A binder for this site on the YbjN domain-containing protein from Streptosporangiaceae faced a problem of mixed chemistry: a largely helical surface on which hydrophobic side chains lay beside acids and arginines, groups that are costly to strip of water. Every structure described here, and every gain or loss in binding, was estimated by computation rather than measured.

Target sequence: MAMPSYDLDVLRAAFPAWSLFCSDAGVFYATRRGVHLRNADIDKGLRQTVSANDAETFVSLLRDQTRMAVRS

Starting nanobody, numbered sequentially and not by an antibody scheme: QVQLVESGGGLVQAGGSLRLSCAASGFTFTTVEDAWFRRAPGKEREFVAAISAITGNTYYTDSVKGRFTISRDHAKNTVSLQMNSLRPEDTAVYYCARLVLINSGGRLSLPYYWGQGTRVTVSA

The first mutant, I54R, replaced a CDR2 isoleucine that rested on target S60. It came out behind the starting design in the prediction. No reliable pose emerged, but a long, charged side chain may have been a poor substitute for a compact nonpolar one.

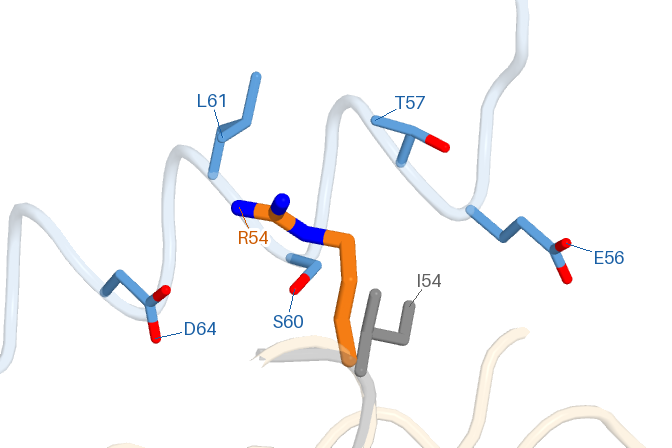
I54R laid onto the earlier pose near target E56, S60 and D64, with the old side chain gray, the new one orange and target residues blue. Only one of the repeated predictions is pictured each time, with dashes for its possible hydrogen bonds; only those that persist from model to model count as bonds in the text.

In CDR3, L108N changed a leucine lying against target Y6, L11 and A55. The calculation disfavored it and could not place the binder with confidence. An amide would probably lose its water in this hydrophobic patch without finding good replacement partners.

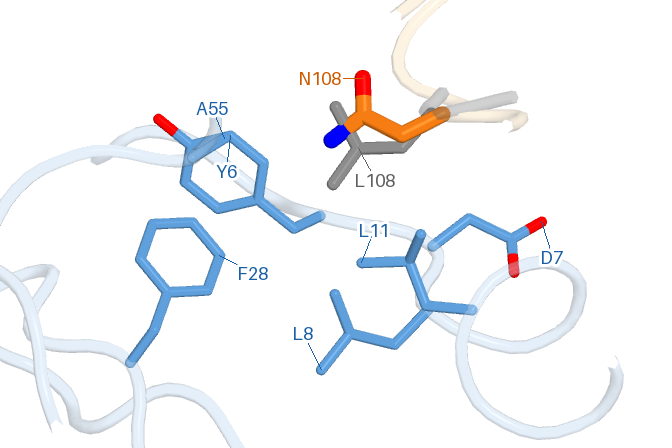
L108N on the earlier pose, among target Y6, L11, F28 and A55.

L101Y+G106V altered two CDR3 residues: a leucine touching target A55, E56 and V59, and a glycine whose backbone hydrogen-bonded to that of target D7. The pair was predicted to impair binding, and its pose was uncertain. The ring may have crowded the helix, or valine may have strained the loop; the two effects could not be separated.

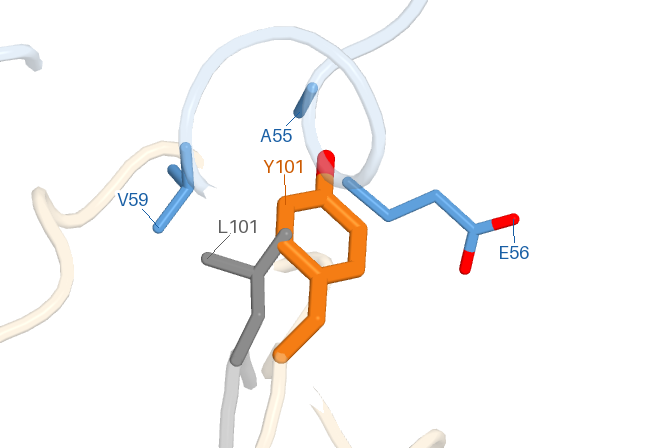
L101Y on the earlier pose, beside target A55, E56 and V59.

E33W+Y112D changed two partners of target R63 and R67, the CDR1 glutamate that formed salt bridges with them and the CDR3 tyrosine that hydrogen-bonded to them. This mutant came out behind in the prediction, with no dependable model of the complex. Presumably an acid at binder position 112 could not make up for the interactions removed.

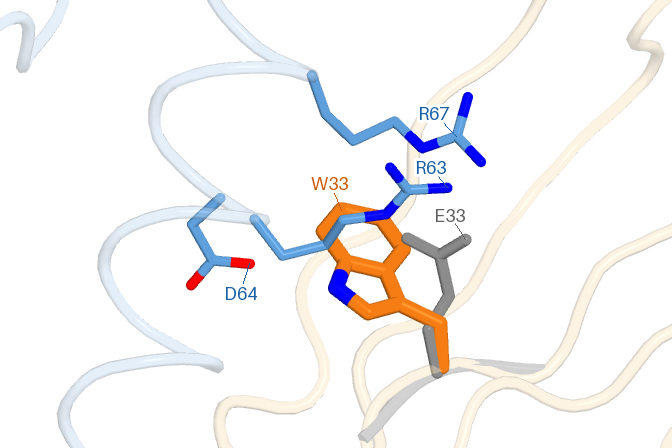
E33W on the earlier pose, facing target R63, D64 and R67.

S52K lengthened a CDR2 serine that only grazed target S60 and D64. It was disfavored by the calculation. Its contacts remained unresolved, though lysine may have been short of room and repelled by the nearby target arginines.

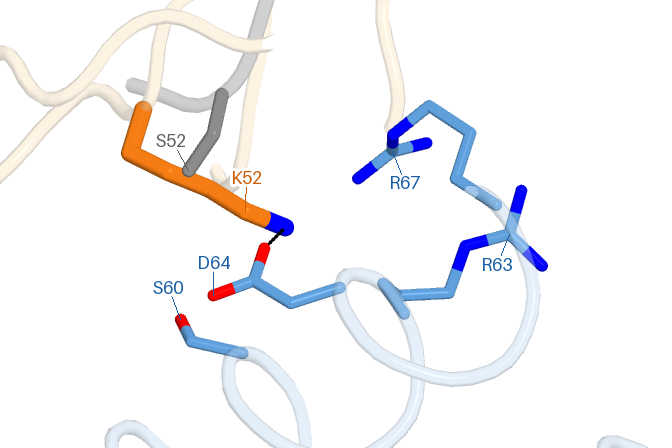
S52K with target S60, R63, D64 and R67.

V32I added a methyl group to a CDR1 valine seated on target V59 and S60. The change was predicted to improve binding, and this mutant became the working design. Isoleucine lay against target E56 and V59, while binder N57 gained a hydrogen bond to target D64. The extra reach probably let the binder settle more snugly along the helix.

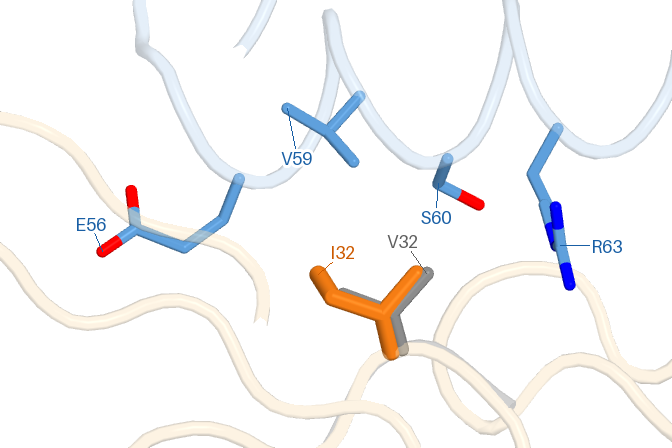
V32I with target E56, V59, S60 and R63.

On that background, R107Y exchanged the CDR3 arginine that formed a salt bridge with target D7. It fell far behind in the prediction and yielded no trustworthy pose. Loss of the charge pair was the likeliest cause, since tyrosine is neutral.

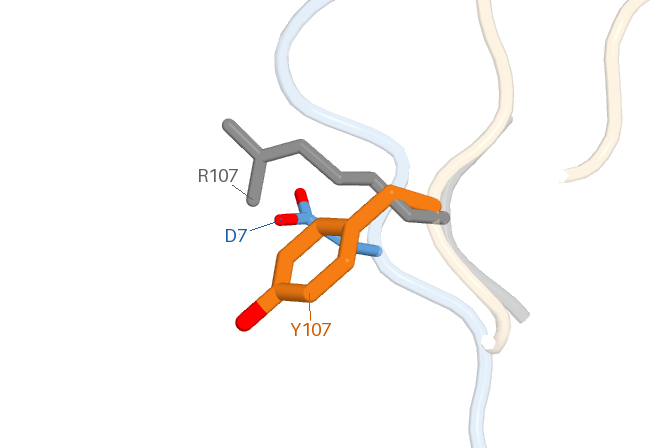
R107Y on the earlier pose, next to target D7.

Y59D replaced a CDR2 tyrosine that hydrogen-bonded to target D64 and covered D64, R67 and M68. The calculation strongly disfavored it. No convincing complex was obtained, but aspartate would plausibly both give up the ring's packing and repel target D64.

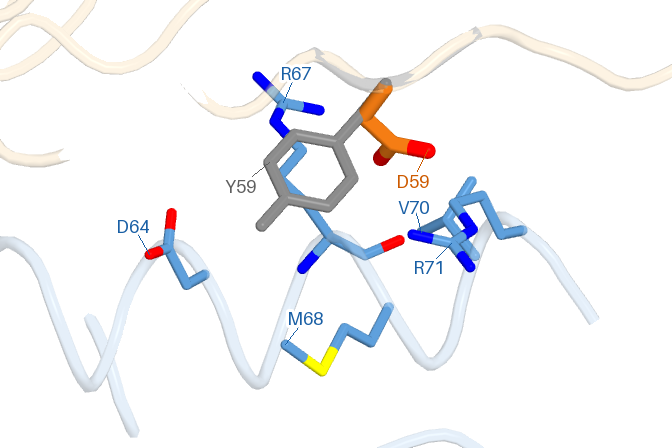
Y59D on the earlier pose, near target D64, R67 and M68.

L101T shortened the CDR3 leucine in contact with target A55, E56 and V59. Predicted binding was severely impaired, and the binder's placement became uncertain. A smaller, more polar side chain likely left this part of the helix poorly covered.

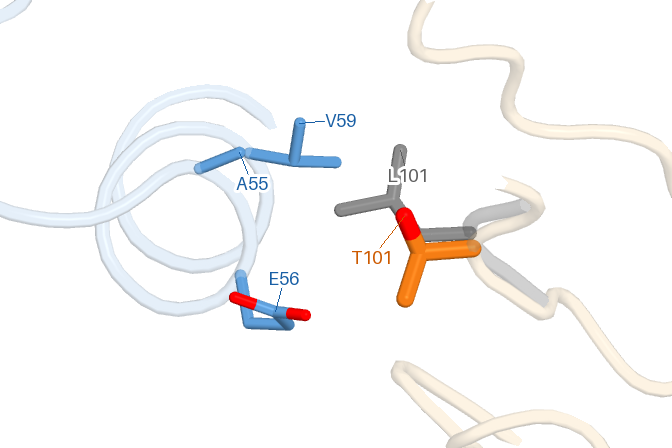
L101T on the earlier pose, opposite target A55, E56 and V59.

T55S took a methyl group from the CDR2 threonine hydrogen-bonded to target D64. It came out ahead in the prediction and joined V32I in the working design. Serine kept the bond, and neighboring binder I54 gained contact with target E56. The hydroxyl seemed to be the useful part, and dropping the methyl may have eased the loop's fit.

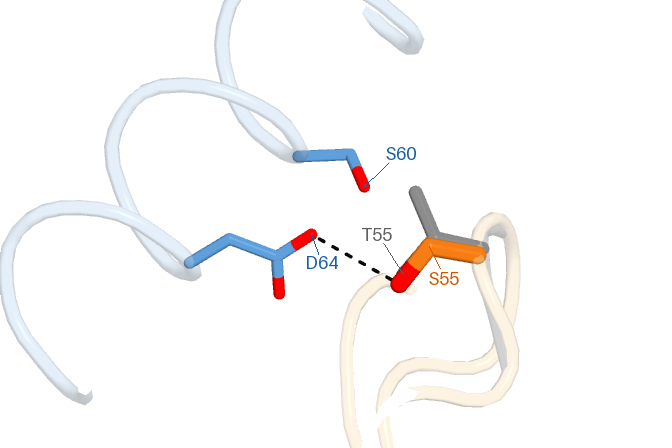
T55S with target S60 and D64.

E33W+G106F put aromatic rings in place of the CDR1 glutamate paired with target R63 and R67 and the CDR3 glycine bonded to the backbone of target D7. The combination was heavily disfavored by the calculation, which gave no reliable pose. Lost salt bridges, a distorted loop or both could have been responsible.

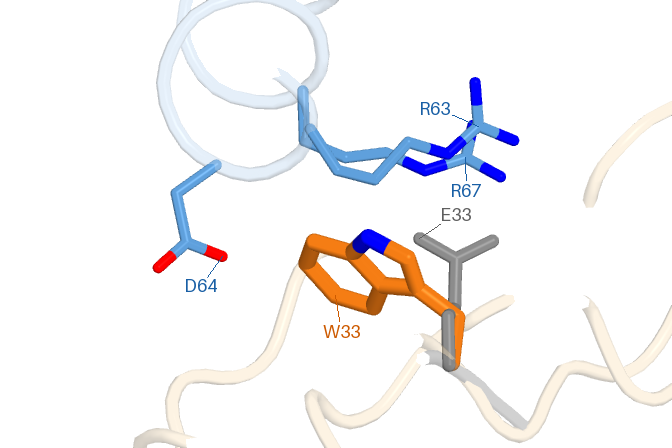
E33W overlaid on the earlier pose, with target R63, D64 and R67.

I32L moved the branch point of the CDR1 side chain lying on target E56 and V59. This mutant came out far behind in the prediction. Leucine touched the same residues, although binder I54 lost its contact with target E56. The position may prefer the beta branching shared by valine and isoleucine, but the contacts hardly explained so large a drop.

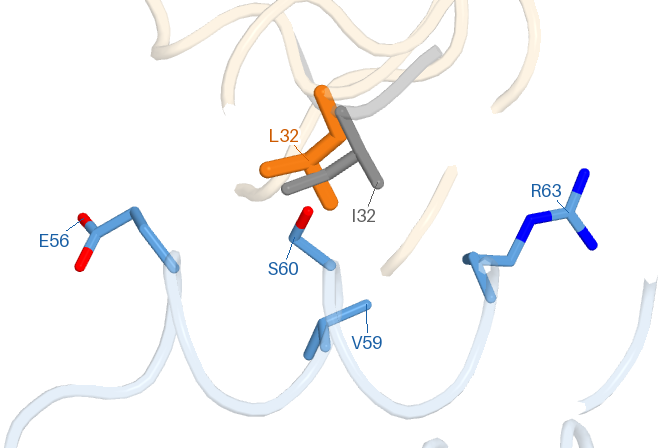
I32L with target E56, V59, S60 and R63.

Y59F+S109T removed the hydroxyl from the CDR2 tyrosine that bonded to target D64 and lay across D64, R67 and M68, and enlarged a CDR3 serine that just brushed target V10. The calculation favored the pair, and both changes entered the working design. Phenylalanine stayed on target D64 and R67, without the hydrogen bond or the M68 contact, while threonine packed against target V10. Binder R107 added packing on target D7, binder L108 gained a backbone hydrogen bond to that residue, and binder I32 traded target E56 for R63. A better seated CDR3 was a plausible explanation, though neither change was tested alone.

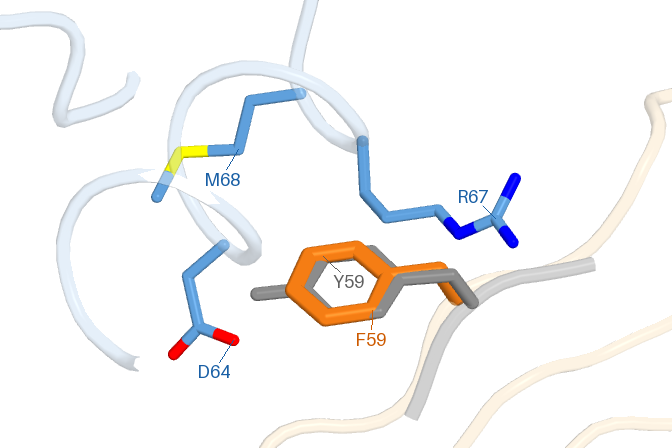
Y59F with target D64, R67 and M68.

S52Y put a ring on the CDR2 serine, which by then hydrogen-bonded to target S60. It was predicted to impair binding. The tyrosine packed against target R63, D64 and R67 and hydrogen-bonded to R67 and the R63 backbone, while binder F59 reached target M68 and R71. However, binder I54 left target E56, and binder S55 lost its bond to target D64. As suspected for lysine, bulk here may have displaced CDR2 at a cost that new contacts could not repay.

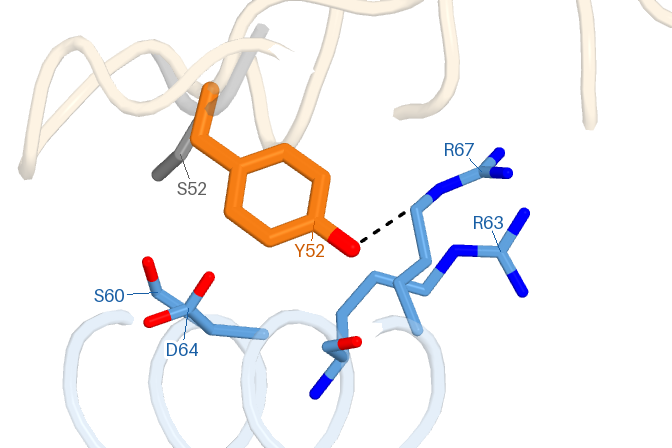
S52Y with target S60, R63, D64 and R67.

G105I changed a CDR3 glycine that had no persistent contact with the target. The calculation put it far behind the working design. Isoleucine made no lasting contact either, so the interface offered no explanation. Perhaps the loop needed a backbone conformation that glycine adopts more easily.

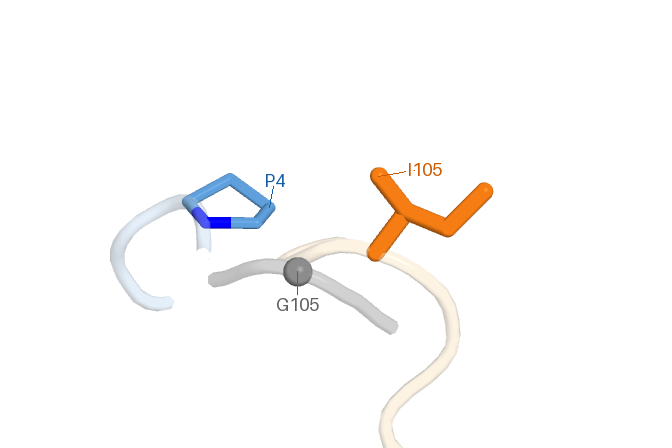
G105I near target P4.

S52Y+N57Y replaced two small CDR2 residues that hydrogen-bonded to target S60 and D64, respectively. This mutant was predicted to impair binding greatly and could not be positioned reliably. Its loss exceeded that of S52Y alone, suggesting that the second ring added crowding or removed a useful bond.

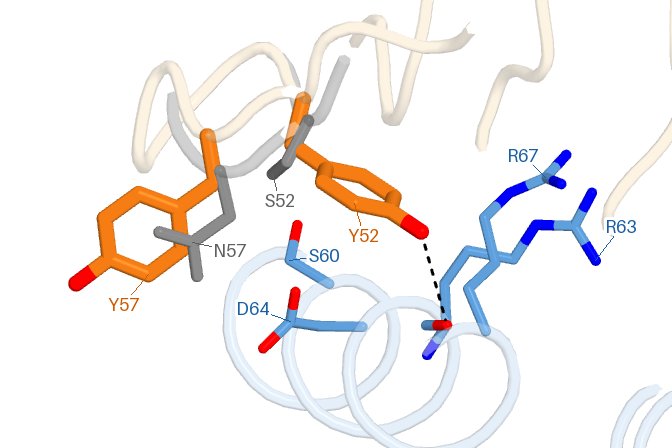
S52Y+N57Y on the earlier pose, with target S60, R63, D64 and R67.

The best design overall carried V32I+T55S+Y59F+S109T. It came out far ahead of the start in the prediction, with a confidently modelled interface.

Final sequence: QVQLVESGGGLVQAGGSLRLSCAASGFTFTTIEDAWFRRAPGKEREFVAAISAISGNTFYTDSVKGRFTISRDHAKNTVSLQMNSLRPEDTAVYYCARLVLINSGGRLTLPYYWGQGTRVTVSA

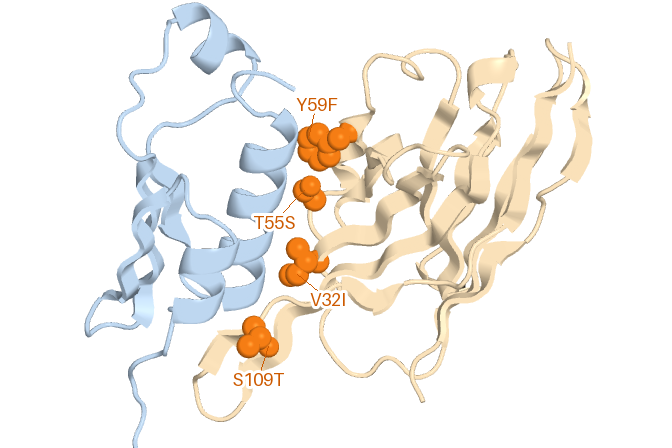
The final complex, with the target pale blue, the binder pale orange and side chains that differ from the start as orange spheres.

Taken together, the predictions favored a binder that met the target's hydrophobic patch, around Y6, L11, F15, A55 and V59, with CDR3 leucines at 101, 108 and 110. Beside them, binder R107 paired with target D7, and the backbones of binder G106 and L108 held its main chain. Target R63 and R67 were served by an acid at binder position 33 and a tyrosine at 112. Along the same helix, the preferred binder residues were isoleucine at 32 and 54, small hydrogen-bonding side chains at 52, 55 and 57, and an aromatic ring at 59, with phenylalanine there favored in combination with threonine at 109.

The calculations argued against polar replacements for binder L101 or L108, loss of the charge at 107, arginine at 54, an acid at 59, leucine at 32, and bulk at 52 or 105. Replacing binder E33 or G106 was also disfavored, though only ever tested alongside another change. The predicted gains came from small adjustments of shape that left the charge pairs and hydrophobic contacts of CDR1 and CDR3 largely intact.